# Tuning a minibinder against a bacterial chitosanase

The target is a bacterial chitosanase, an enzyme that cuts the polysaccharide chitosan.

Target sequence: MNDIEKKAAQAVVNIFETGAVLGDYGKVTLLPGDTGHLTYGRAQTTLASGNLFLLIRRYVNAAGAAFGRHLEPYLQRLSDMDVSLDFDATLKALLEAAGNDPVMQEEQDRFFDDAYWAPAARAAEALGLTDPLAIAVVYDSHIHGSWRFIKNRTLERHGHPSETSTRSWIKHYVSERRDWLASHRNRLLQKTVYRMDTFLALMDADNWALDLPFTARGVRIDRDALEVAVPVRVTAEDAGLRTLKLTDPPMSGADVRALEEALIEAGYAINVDGIFDASLERIVRERQKELGLGVDGMVGPITRSALGL

Our starting point is a 72-residue minibinder: MFTEEDLERFKESLERLSELPSDASEDFKDLLEDFEEGSSDPDFSEEILGAFKDKFFRAARGFPPELFEGIF

Predicted structure:
Amino acid sequence: MNDIEKKAAQAVVNIFETGAVLGDYGKVTLLPGDTGHLTYGRAQTTLASGNLFLLIRRYVNAAGAAFGRHLEPYLQRLSDMDVSLDFDATLKALLEAAGNDPVMQEEQDRFFDDAYWAPAARAAEALGLTDPLAIAVVYDSHIHGSWRFIKNRTLERHGHPSETSTRSWIKHYVSERRDWLASHRNRLLQKTVYRMDTFLALMDADNWALDLPFTARGVRIDRDALEVAVPVRVTAEDAGLRTLKLTDPPMSGADVRALEEALIEAGYAINVDGIFDASLERIVRERQKELGLGVDGMVGPITRSALGL
Amino acid sequence: MFTEEDLERFKESLERLSELPSDASEDFKDLLEDFEEGSSDPDFSEEILGAFKDKFFRAARGFPPELFEGIF
């Protein structure tokens, strides 16, 4: 399986998980009652598993990590699985910002490959499954769950791939998994039958190689969508995160409104008009002083992270 | 670095949950079988253990948190 075929297989599952071809490296999730607690990134690693700590430790130690110095103070608490981190707005902001850093994206991809892709590829190889589409099915089941249960059911009902064909066998596997999902007592799992329908549609189109372009759930997957042609260095301005400051005429827009809303959340009285005026600059200075930051009245990368922007 | 005790504790947790009534236990039975196979792999690591724990937490979202009290 070549690199583009691997990226295509992963893109299908990324669309299932996030709706996006490349996934969401900055996604911070905290569900009420979730025993995993603070959850982050493409693989949605958790505080409680210890993997959030391991990921952030790798990032802090990586050369060129844009937010490494800012995340380093959190390492001990992450290692201790300190659940008070669930509510740390500064940590959340730093994690979200780091998702735009190519260094973080590379660390998340390496972890994801080791923890999810490699086991799925070995399981597919053990069954003689070599078609990229077949491997994508096995990989999806390793992410979504119950690979072994449905595999064993398919072996019992339809035999081993070596006794028939690998394509016939994996099509039986997808059909068995679809029926299992469709009749599952958890209604949320019933809603996921679209994952199997997507694979069946690709098989009906005879796209076993995952030849580009193709569509998964109405999302086009092509070489441009999969290609990271040149690493783009992440800056506040390159990611649409311009430094917000007092100018003439005043800066305005959705990012200024987001700043105003964050300051309201911090307890300041602000009229949300999306205009960076002199009164907003004074409030930014006051908030920077409260947080122990450099007091310049400008919302650059450091202040943006501290404000959850 | 993880310990043998960490592995045994997580395995015991999966075993207890896999013995719940069949309606609740299927996802945990599957995870237990995957964990038993994966944990004997010479490439098994702290990150892989964490990945099994993350799969467990995802599966657990459909259940009352009280069910998991004393299991970790």

The site spans helices and loops. Binder helix 2 faces the target's Ser146–Phe149 stretch and Arg185, while helix 3 lies along target residues including Thr35, Thr46, Ser49, Phe111 and Tyr116. Every structure and binding outcome here comes from computation, not measurement.

Each candidate adds mutations to the parent, the best design so far, and is compared with it.

## 1. What do D34E, K53Q and A60V do?

Prediction: Computed binding goes down sharply. In the parent, binder Asp34 forms a salt bridge with the target's Arg148, Lys53 rests against target Ser49, and Ala60 grazes target Thr35. The candidate cannot be placed reliably, so its contacts cannot identify a culprit.

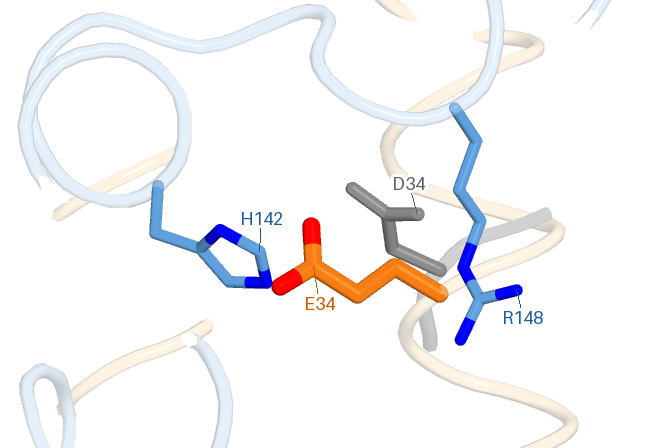
D34E near target His142 and Arg148, with the old side chain gray, the new one orange and target residues blue. In every panel, a dashed line is a polar contact in that particular model; the text counts only contacts that most of the models share.

## 2. How does I48E fare?

Prediction: The mutation is beneficial in the model. Ile48, in helix 3, sits against the target's Ala115. Glutamate keeps that contact, reaches target Pro119 and forms a salt bridge with Arg122. Its carbon stem can still pack while its tip meets a positive charge, which probably explains the gain. Binder Asp30 and Asp34 also pick up hydrogen bonds to target Ser146. This becomes the parent.

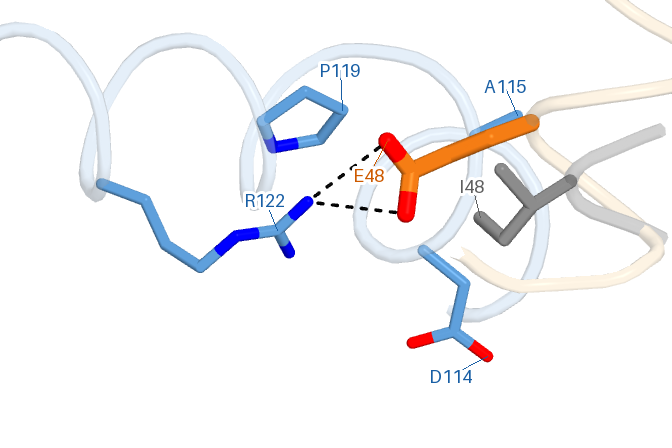
I48E beside target Ala115, Pro119 and Arg122.

## 3. What about D23K with R61K?

Prediction: The candidate is expected to be a weaker binder. Lys23 makes a backbone hydrogen bond to the target's Arg185, but puts a positive charge where an acid sat beside that arginine. Lys61 preserves the salt bridge to the target's Asp34 while losing arginine's contact with target Leu31. Either change could contribute.

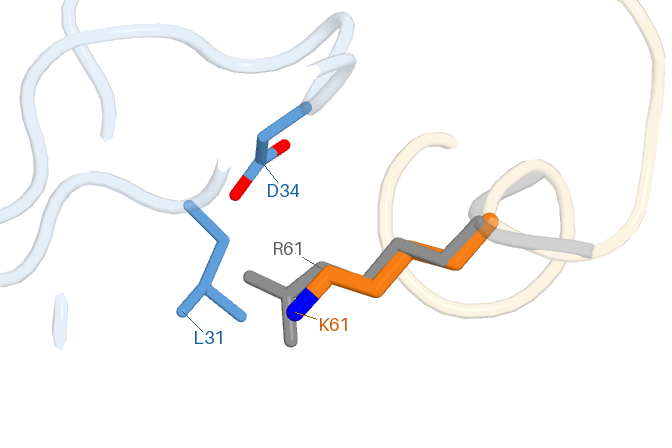
R61K with target Leu31 and Asp34.

## 4. Does D43E make a difference?

Prediction: The calculation disfavors it. Asp43, in the loop before helix 3, lies against the target's Arg122, whereas the longer glutamate finds no lasting partner. Binder Asp30 and Asp34 also lose their hydrogen bonds to target Ser146. Salt bridges gained elsewhere apparently do not compensate.

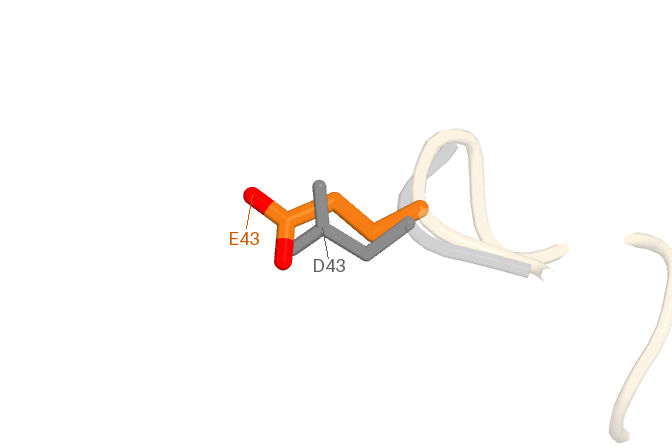
D43E, with the old binder laid onto the new pose and no target residue close enough to draw.

## 5. What follows from E48L and F57Y?

Prediction: Computed binding goes down. Leu48 cannot form the salt bridge with the target's Arg122 and only brushes Asp114 and Ala115. Tyr57 keeps phenylalanine's contacts with target Thr35, Gly36, Ala48 and Ser49, and adds Thr46. The lost charge pair is a plausible cause, but the whole binder also shifts.

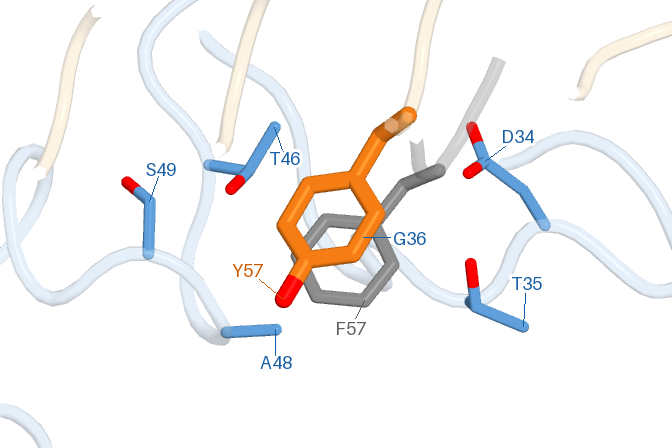
F57Y among target Thr35, Gly36, Thr46, Ala48 and Ser49.

## 6. How do S45F, E48A and K53R compare with the parent?

Prediction: The candidate is far less likely to bind, by the model. Alanine removes the acid that pairs with the target's Arg122. Phenylalanine replaces a small loop serine near target Asp114, and arginine enlarges the side chain against target Ser49. No dependable pose emerges to separate these effects.

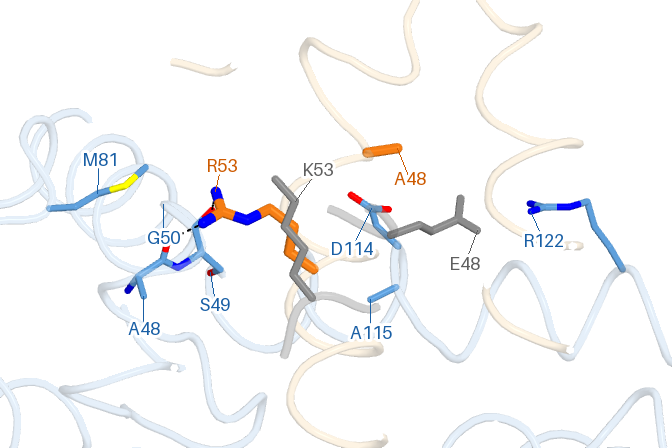
K53R and E48A, with target Ser49, Asp114, Ala115 and Arg122.

## 7. What happens with D27L and E47I?

Prediction: A stronger binder is expected. Glu47 forms a salt bridge with the target's Arg58, but also sits near the like-charged Asp114. Isoleucine gives up both interactions while retaining contact with target Phe111, Asp114 and Ala115, and the backbone hydrogen bond to Asn51.

Relieving repulsion beside a partly hydrophobic patch may be worth more than the bridge. Position 27 has no persistent target contact either way, though its contribution cannot be excluded. Both mutations carry forward.

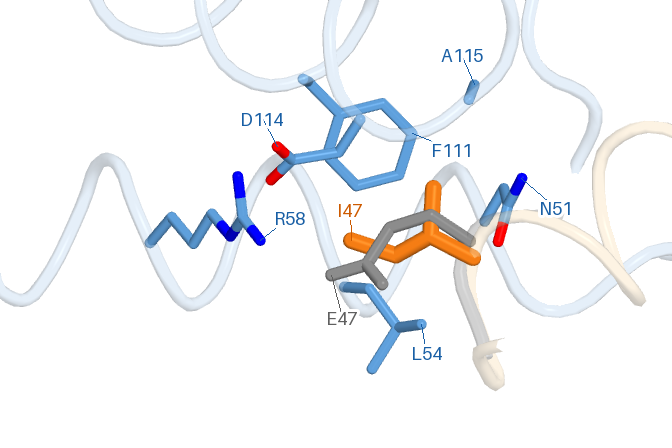
E47I among target Asn51, Arg58, Phe111, Asp114 and Ala115.

## 8. Where do D34E and E48Q lead?

Prediction: The pair is deleterious in the calculation. Binder Asp34 hydrogen-bonds to the backbone of target Ser146, Trp147 and Arg148. Glutamate merely skims them, suggesting that one extra carbon spoils the fit. Neutral Gln48 exchanges the salt bridge to target Arg122 for a hydrogen bond to the Asp114 backbone.

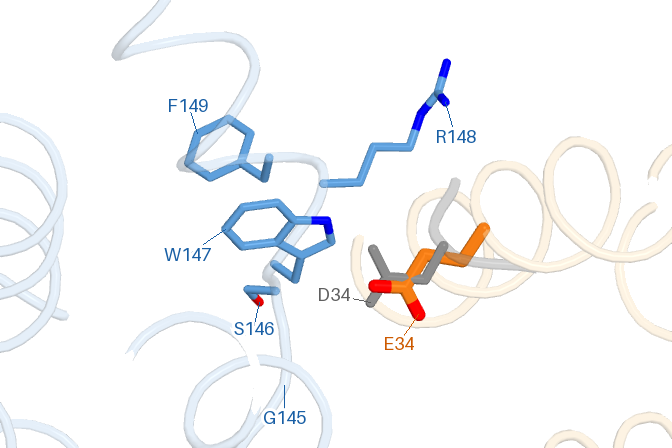
D34E beside target Ser146, Trp147 and Arg148.

## 9. What is the effect of D30L, E36Q and E37S?

Prediction: Computed binding drops steeply. Leu30 trades a hydrogen bond to the target's Ser146 for packing against Trp180 and Leu189. Ser37 loses glutamate's salt bridges to target Arg148 and Lys151 and its hydrogen bond to Trp147. Gln36 holds no lasting contact. Removing three acids near a basic patch could be costly, with position 37 the likeliest suspect.

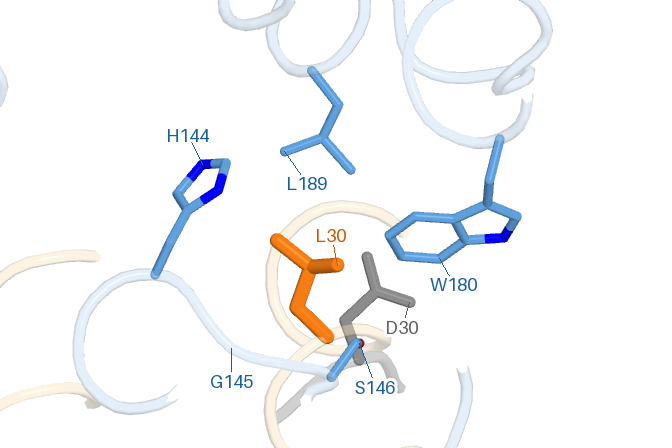
D30L near target Ser146, Trp180 and Leu189, with the old binder laid onto the new pose.

## 10. Do S25A and E33D matter?

Prediction: Together they are about neutral in the model. Position 25 stays off the interface. Asp33 forms a salt bridge with the target's Arg148, which Glu33 only grazes, yet the extra contact brings no clear advantage. The parent stays.

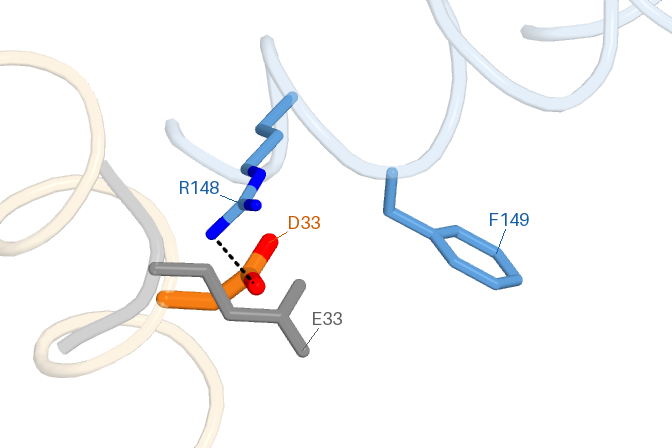
E33D next to target Arg148 and Phe149.

## 11. What comes of I47H and P65N?

Prediction: This is expected to be a much weaker binder. His47 adds a hydrogen bond to the target's Asn51 but loses contact with Ala115. Loop residue Asn65 bonds to the backbone of target Gly33. Meanwhile, binder Asp30 and Asp34 release target Ser146. The local contacts alone do not explain so large a drop.

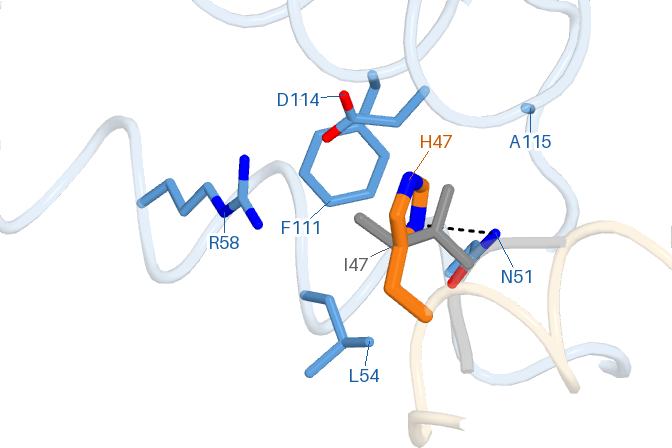
I47H among target Asn51, Phe111, Asp114 and Ala115.

## 12. How does the model treat D54I and F57G?

Prediction: The candidate is less likely to bind, by the model. Ile54 still touches the target's Thr46 and Ser49 but cannot make aspartate's hydrogen bonds to them. Gly57 removes the ring lying across target Thr35, Gly36, Ala48 and Ser49, and glycine tends to loosen helices. Both losses may count.

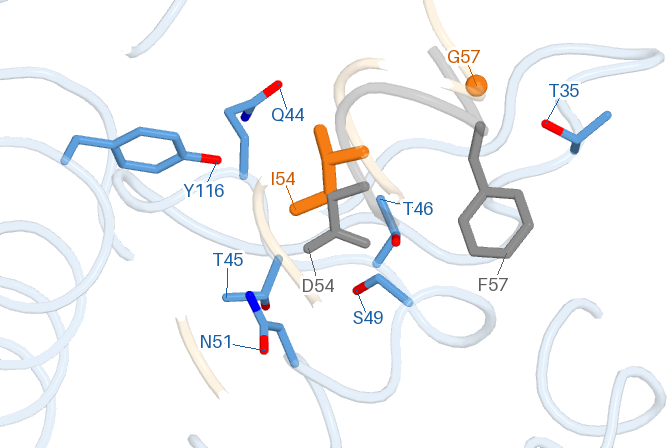
D54I and F57G, with target Thr35, Thr46 and Ser49.

## 13. What does E33P change?

Prediction: The calculation strongly disfavors it. Both glutamate and proline make only glancing contact with the target's Arg148. Proline, however, lacks the backbone NH that a helix relies on. Distortion of helix 2 could explain why neighboring Asp30 and Asp34 lose their hydrogen bonds to target Ser146.

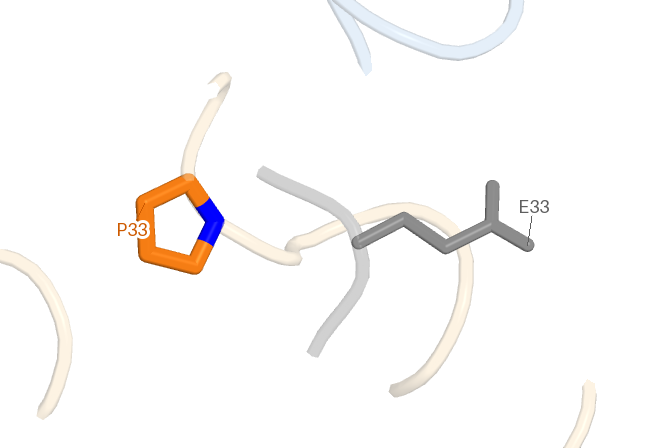
E33P, with the old binder laid onto the new pose and no target residue near enough to show.

## 14. How about E36W, E37F and E48Y?

Prediction: The set is highly deleterious in the model. Phe37 still touches the target's Arg148, and Tyr48 its Pro119, but the salt bridges to Arg148, Lys151 and Arg122 disappear. Trp36 finds no stable partner. Aromatic bulk seems a poor substitute for charge here.

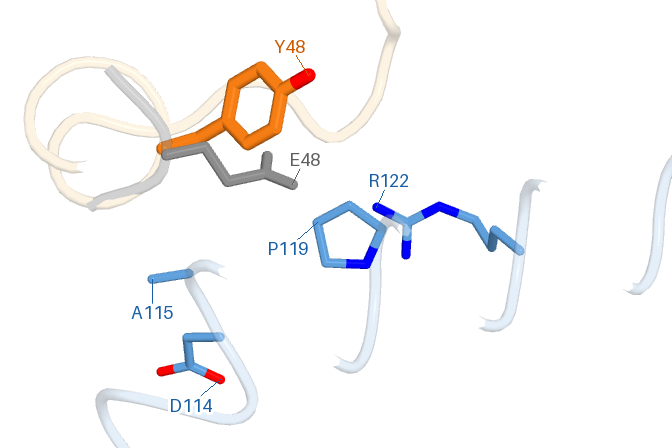
Position 48 for E48Y, with target Ala115, Pro119 and Arg122.

## 15. What do D30L, E33D and F35Y yield?

Prediction: Computed binding goes up. Leu30 leaves the target's Ser146 for Phe149 and Trp180, an aromatic surface suited to a hydrophobic side chain. Asp33 rests against target Arg148 with a backbone hydrogen bond, and Tyr35 makes no sustained contact.

D30L also appears in candidate 9, but this time Glu36 and Glu37 remain, suggesting that its company matters. No mutation here is isolated, and all three enter the new parent.

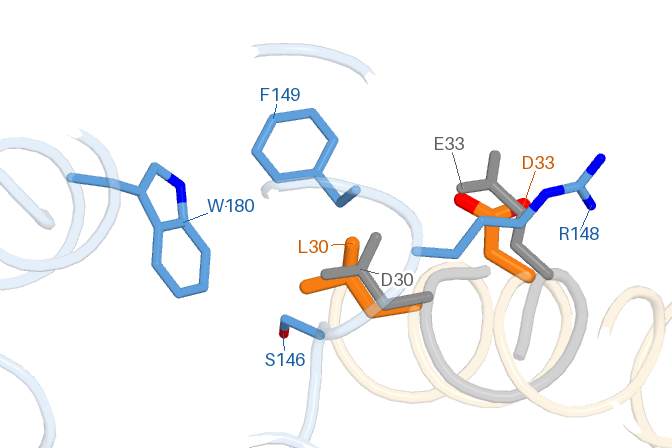
D30L and E33D with target Ser146, Arg148, Phe149 and Trp180.

## 16. What happens with L30V and E46N?

Prediction: The pair is disfavored by the calculation. Val30 still meets the target's Phe149 and Trp180 and adds Ser146, though valine is shorter and less suited to helices. Asn46 loses most of glutamate's contact with target Leu54, and binder Glu37 loses its hydrogen bond to target Trp147. The cause remains uncertain.

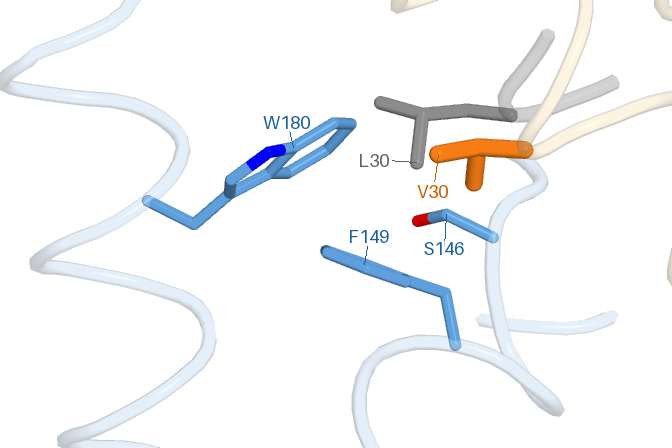
L30V beside target Ser146, Phe149 and Trp180.

## What this target wants

Candidate 15 is the best overall, carrying D27L, D30L, E33D, F35Y, E47I and I48E. It is predicted to bind far better than the starting design, with a confidently modelled interface.

Final sequence: MFTEEDLERFKESLERLSELPSDASELFKLLLDDYEEGSSDPDFSEIELGAFKDKFFRAARGFPPELFEGIF

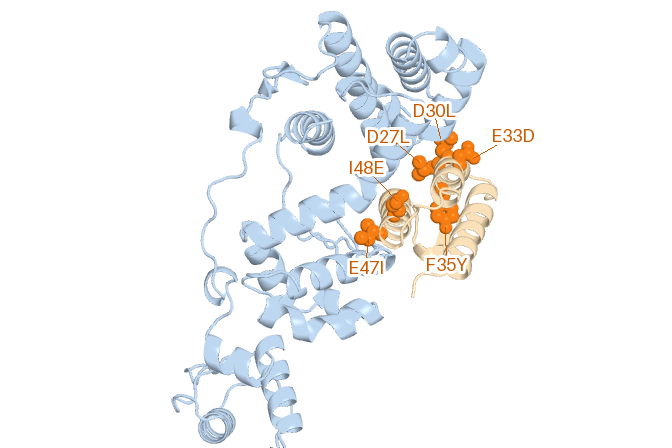
The final complex, with the target pale blue, the binder pale orange and side chains that differ from the start as orange spheres.

On helix 2, the predictions favor a short acid, Asp34, against the target's 146–148 backbone, and Glu37 reaching target Arg148 and Lys151. With those in place, Leu30 suits target Phe149 and Trp180. Binder Asp23 pairs with target Arg185.

Further along, they favor binder Asp43 and Glu48 beside the target's Arg122, and hydrophobic Ile47 by its Phe111 and Asp114. Asp54 supplies hydrogen bonds to target Thr46 and Ser49, Phe57 covers target Thr35 and Gly36, and Arg61 pairs with target Asp34.

The calculations argue against proline at binder position 33, longer acids at 34 or 43, and removing the charge at 37 or 48. Only I48E, D43E and E33P are tested alone, so the other preferences are inferences from combined mutations and their contacts.